The target was a metallopeptidase family protein from Geminicoccus.

Target sequence: MDERGWFPPSADDIVRIGQEVLADLPEPFRSPLRDVPIIVQELAGDDLVREMQLENPYDLTGLYAGTPVGLQESREIGSQPDMIFLFRQAILAEWCETDVDFENLVRNVLIHEIAHHFGWSDEDIERVEFG

Starting nanobody sequence: QVQLVESGGGMVQPGGSLRLSCAASGFTFGDSSMSWVRRAPGKGPEWVSDISASGDTTYYADSVKGRFTISRDNAKNTLYLQMNSLKPEDTALYYCVKLTSLGGFAEASWGQGTQVTVSS

Predicted complex (target, then binder):
């Protein structure tokens, strides 16, 4: 029995999985994400829940943080590279409710957030998932 | 208008300590989770640590566990990073980071950063 099966995945496990997902993306999808760090938090903070009009922090498993391309020029002062946030407790809760492999769940959260941010088509998403 | 000002960086020998500060304004600091991120020369940003809005929950990258401590003082709107047992690999520009979601998109706000240099 693997000792890791007795403990829930850590924040470090989620970061490792997420970094592998980004590194394995095919082009042209991989290069725009080359320097985008993955940040893991336990749950979305109260301000973010309010700003996104969520019922509770468990509704948010991940979030791509980055200024849309059309707005970046007006916000270059003080702006920084994009980041991806993953919310550990929300991901674990979904994992407990579903029959999905944990690594596949993290991948799905990441792909969904990236696709939403970049406006990927259904064909783009299929290419990322199936090559 | 979110403003974050990092300070407390400097040059230190290996094994030394530094305490970084991040002065925050323009938002309700006590409602926000906060992070430290660093950028070493020639590398992309690397996550260092997170702290919940209350300060009760903290996380650290493996590379800094046991050596760095994140904390916050919500009465002073200030985030801290205590860095002990510093190594040359810790040399980087250090930023505090706040996530904001406005107008239907999320954005990370950073300050100008504070330089930490660890060398003999």

All structures and changes in binding described here were computed, not measured.

## Round 1: positions 32 and 105

The binder carrying S32→R and F105→E probably bound far more strongly than the starting design. In CDR1, serine's hydrogen bond to target D47 gave way to arginine's salt bridges with D47 and E51. In CDR3, phenylalanine had rested against target T67, P68 and L71, whereas glutamate kept only P68. The pose shifted, and binder S33 gained hydrogen bonds to target D47. Charge pairing plausibly explained the gain, though neither mutation was tested alone. This variant became the template.

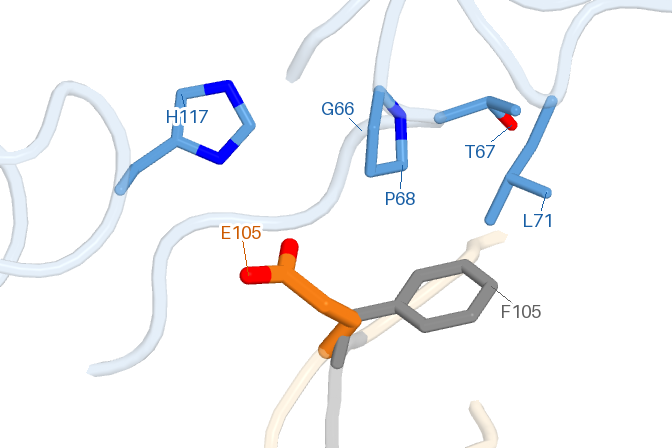
F105→E is shown near target T67, P68 and L71, with the old side chain gray, the new one orange and target residues blue. Here and below, any dashes link polar atoms that lie close in one sampled model; only those that persist from model to model count as bonds in the text.

## Round 2: positions 32 and 106

With R32→Y and A106→W, the binder was expected to bind far less tightly than the template. Tyrosine still touched target D47 but could not form salt bridges. Tryptophan kept alanine's contacts with target L63, A65 and G66 and added L48, E51 and M52 as the pose shifted. Lost charge, added bulk or both could have been responsible.

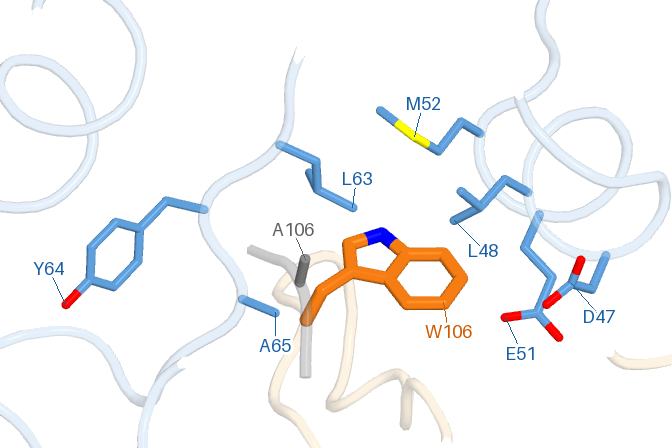
A106→W is shown beside target L48, M52, L63 and A65.

## Round 3: positions 99 and 101

Next came L99→F and S101→Y, which hurt predicted binding. Phenylalanine retained leucine's contacts with target L48 and F85 but lost L63. Tyrosine reached target L48 while giving up a backbone hydrogen bond to E51. The pose moved, suggesting that the rings together fitted this surface less well.

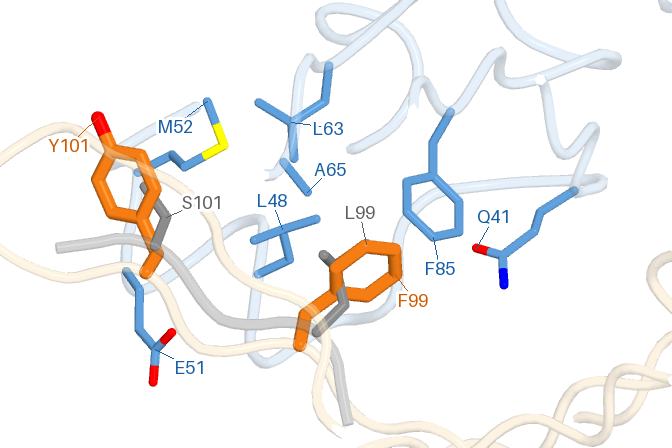
L99→F and S101→Y are shown with target L48, E51, L63 and F85.

## Round 4: positions 34, 50, 53 and 101

Following M34→L, D50→L, A53→S and S101→L, predicted binding was enhanced. Binder L50 lay against target G45, replacing an aspartate that had made little contact. Binder S53 formed hydrogen bonds to target D46, where alanine had lacked a steady partner. Binder L101 traded the backbone hydrogen bond to target E51 for contact with L48, while still touching E51 and M52. Position 34 had no stable contact before or after.

Less negative charge near an acidic surface, new hydrogen bonds and more nonpolar contact could each have contributed. All four mutations entered the template.

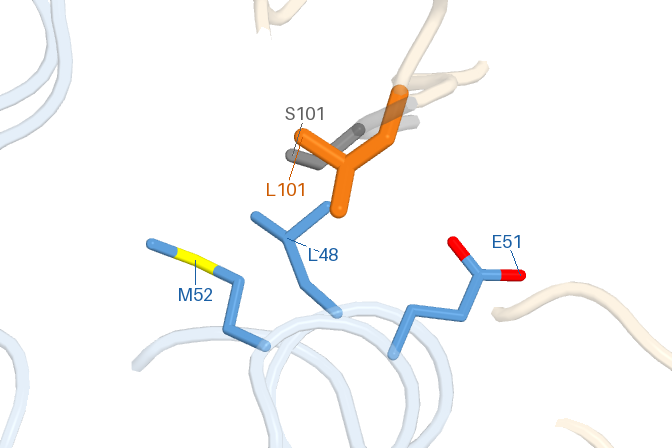
S101→L is shown against target L48, E51 and M52.

## Round 5: positions 32 and 53

The R32→Y and S53→R variant probably bound much less strongly than the new template. The replaced residues had engaged target D46, D47 and E51. No reliable pose emerged, so it was unclear why the relocated arginine failed to compensate.

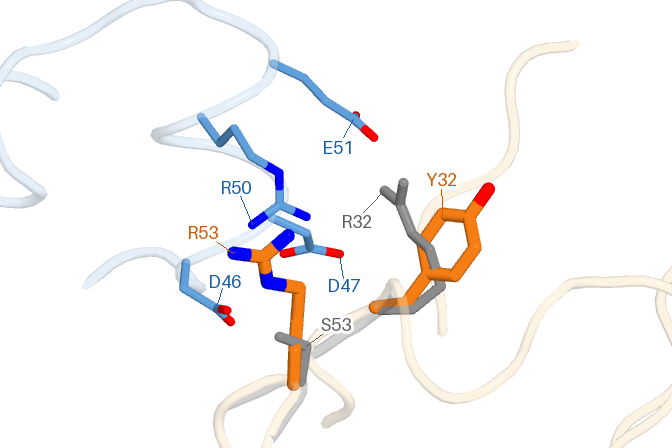
R32→Y and S53→R are overlaid on the template's pose near target D46, D47 and E51.

## Round 6: positions 52 and 101

With S52→R and L101→Q, much looser binding was expected. Serine had sat against target D46, and leucine against L48, E51 and M52. Arginine may have crowded the first site, or glutamine been too polar for the second, but the variant could not be placed with confidence.

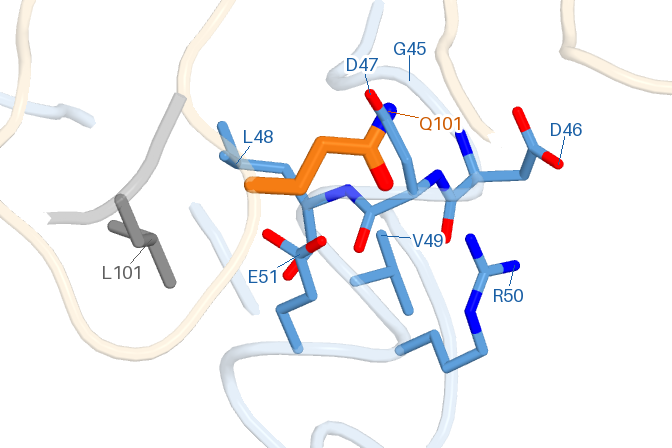
L101→Q is overlaid on the template's pose beside target L48 and E51.

## Round 7: positions 31 and 99

The next pair, D31→E and L99→D, badly hurt predicted binding and left the pose uncertain. Binder D31 had made a backbone hydrogen bond to target R50, which glutamate could in principle preserve. The likelier cost was placing a carboxylate where leucine had met the hydrophobic target residues L48 and F85.

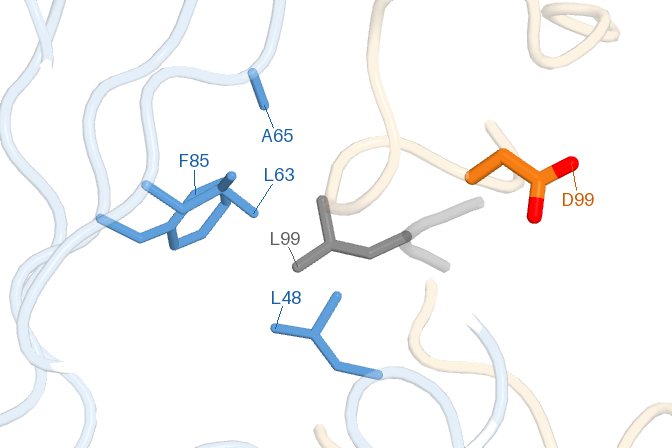
L99→D is shown among target L48, L63, A65 and F85.

## Round 8: positions 32, 33, 101 and 105

Following R32→S, S33→E, L101→S and E105→F, modelled binding was sharply reduced. Position 32 lost its salt bridges, and position 101 lost target L48 and M52. Binder E33 formed hydrogen bonds to the target backbone but brought its charge close to D47, a likely source of repulsion. In the shifted pose, phenylalanine met target H116 and H117, and binder S53 lost its bonds to target D46.

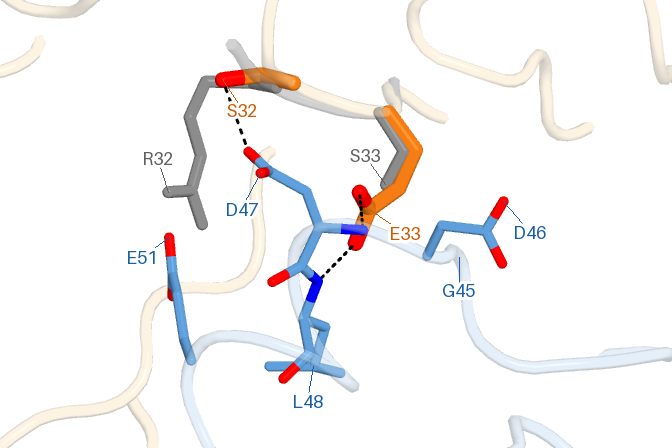
S33→E and R32→S are shown near target D47, L48 and E51.

## Round 9: positions 32, 33, 105 and 106

The variant combining R32→N, S33→T, E105→V and A106→P probably bound far more weakly. It adopted a different pose, in which asparagine only grazed target D47 and threonine left D47 for Q41 and F85. Valine kept the contact with target P68. Proline, which has no backbone amide hydrogen to donate, lost alanine's main-chain bond to target G66. Losing polar anchors in both loops plausibly displaced the binder.

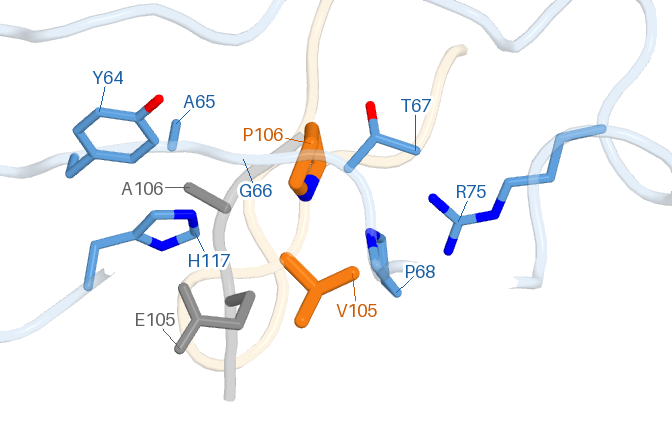
A106→P and E105→V are shown along target A65, G66 and P68.

## Round 10: positions 99 and 105

With L99→Y and E105→S, the binder was expected to hold far less tightly. Leucine had fitted against target L48 and F85, and glutamate against P68. Tyrosine may have been too large or polar for leucine's site, although there was no dependable pose to confirm this.

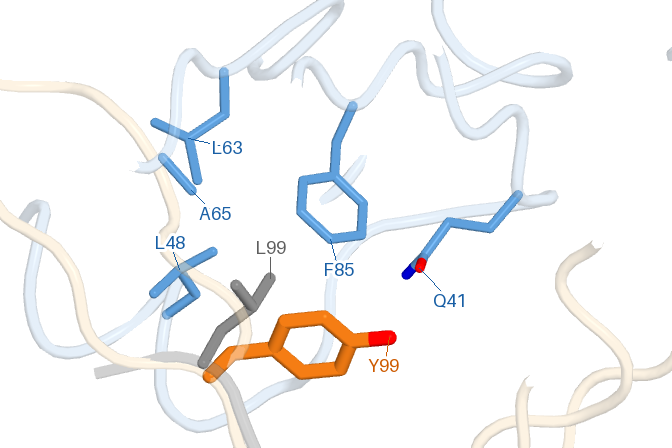
L99→Y is overlaid on the template's pose near target L48, L63 and F85.

## Round 11: positions 52 and 53

The CDR2 mutations S52→H and S53→Y hurt predicted binding. Histidine stayed against target D46. Tyrosine exchanged serine's hydrogen bonds to target D46 for one to R50 and also touched D47, while binder S33 gained bonds to target D46. These contacts did not readily explain the decline.

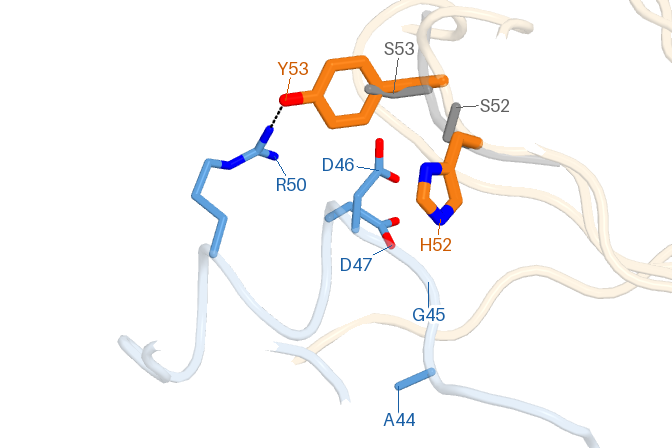
S53→Y and S52→H are shown with target D46, D47 and R50.

## Round 12: positions 32, 53, 105 and 106

Following R32→S, S53→A, E105→F and A106→F, computed binding was reduced. The salt bridges disappeared, as did the side-chain hydrogen bond to target D46. Binder F105 covered target G66 through P68, and binder F106 added target L48 and M52 while keeping the bond to G66. This packing may have cushioned the loss, which was smaller than in earlier rounds that replaced binder R32.

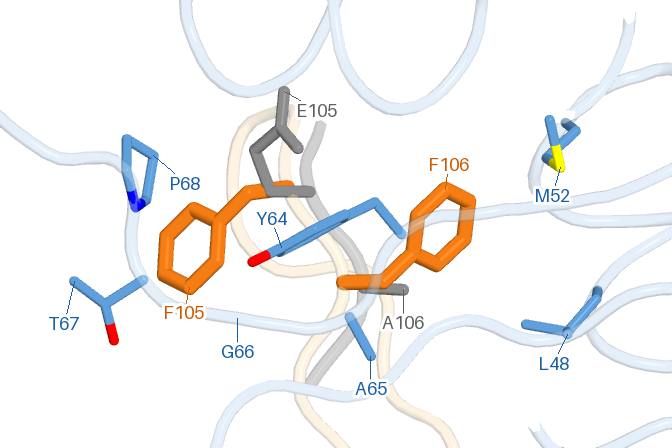
A106→F and E105→F are shown beside target L48, M52, G66 and P68.

## Round 13: positions 32, 101, 105 and 107

The variant with R32→S, L101→S, E105→F and E107→F probably bound much less strongly. Its pose was unresolved. Binder E107 had only brushed the target, so removing arginine's salt bridges and leucine's nonpolar contacts seemed the likelier cause.

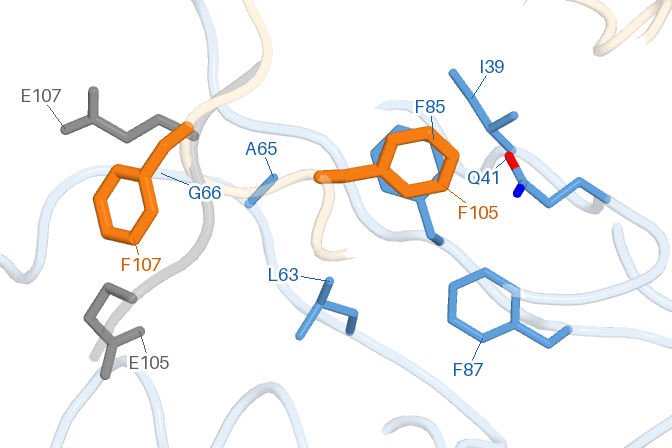
E105→F and E107→F are overlaid on the template's pose with target L63, A65, G66 and F85.

## Round 14: positions 33, 35, 101 and 106

With S33→Q, S35→L, L101→R and A106→W, far weaker binding was expected. Glutamine formed a hydrogen bond to target Q41, and the new leucine reached F85. Tryptophan again spread onto target L48, which position 101 no longer touched. As the pose shifted, binder R32 lost its salt bridge to target D47, perhaps outweighing the added contacts.

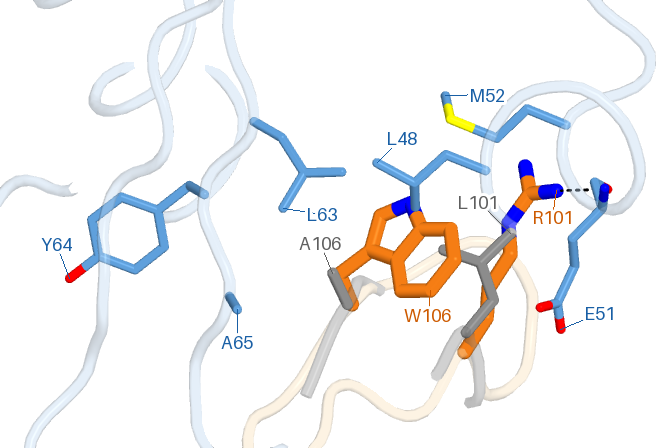
A106→W and L101→R are shown against target L48, E51, M52 and L63.

## Round 15: positions 52, 59, 106 and 109

Then came S52→R, Y59→I, A106→S and S109→I, which greatly hurt predicted binding. In the template, position 52 had touched target D46, position 59 target L43, and position 106 target L63, A65 and G66, while position 109 had hardly reached Q80. Without a trustworthy pose, the cause remained open.

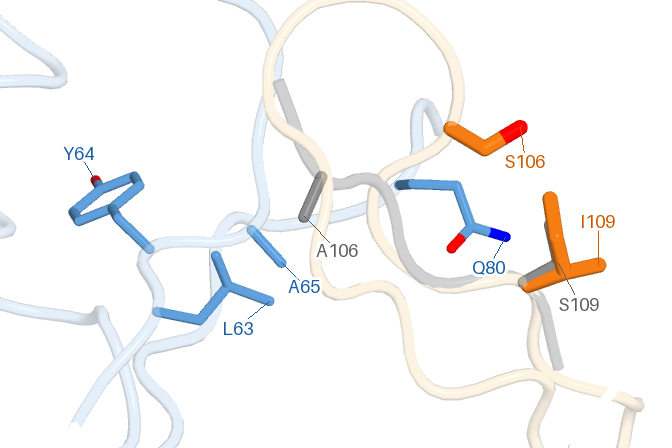
A106→S and S109→I are overlaid on the template's pose near target L63, A65 and Q80.

## Round 16: positions 33, 50, 105 and 107

Following S33→E, L50→D, E105→F and E107→F, predicted binding fell steeply. The pose shifted, position 33 left target D47 for Q41 and E42, and position 50 lost target G45. The phenylalanines touched target G66, P68 and L71. As in round 8, adding negative charge near the target's acidic stretch appeared unfavorable.

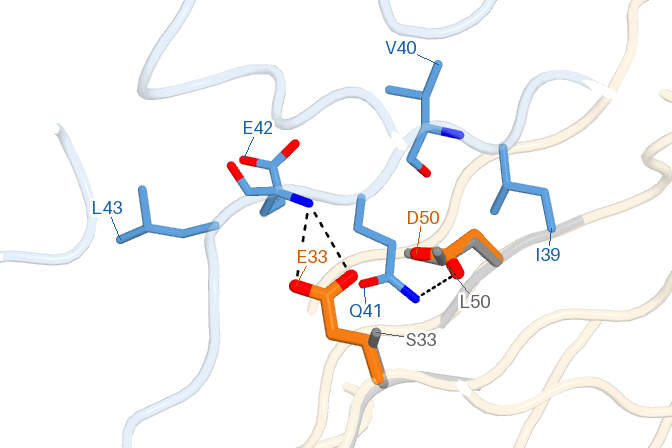
S33→E and L50→D are shown near target I39, Q41 and E42, with the template overlaid on the new pose.

## The resulting design

The round 4 template was the best design, predicted to bind far more strongly than the start and with a confidently modelled interface. It carried S32→R, M34→L, D50→L, A53→S, S101→L and F105→E.

Final sequence: QVQLVESGGGMVQPGGSLRLSCAASGFTFGDRSLSWVRRAPGKGPEWVSLISSSGDTTYYADSVKGRFTISRDNAKNTLYLQMNSLKPEDTALYYCVKLTLLGGEAEASWGQGTQVTVSS

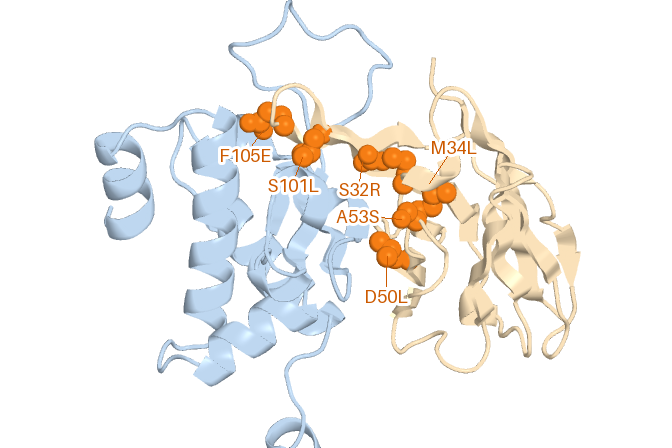
The whole complex is shown with the target pale blue, the binder pale orange and side chains that differ from the start as orange spheres.

Because mutations always came in groups, preferences at single positions remained inferences. Against the target's acidic helix, which bears D46, D47 and E51, the predictions favored arginine at binder position 32, small hydrogen-bonding serines at 33 and 53, and an uncharged leucine nearby at 50. For the hydrophobic patch of target L48, M52, L63, A65 and F85, they favored leucines at 99 and 101 and alanine at 106, its backbone bonded to target G66. Binder E105 rested on target P68, and the untested framework residues P45, W47 and W110 supplied further packing.

The predictions disfavored variants that removed the binder's R32, placed acids at 33, 50 or 99, or put proline at 106. Variants with aromatic rings at 53, 99 or 106 also fell behind, even where the rings touched more of the target.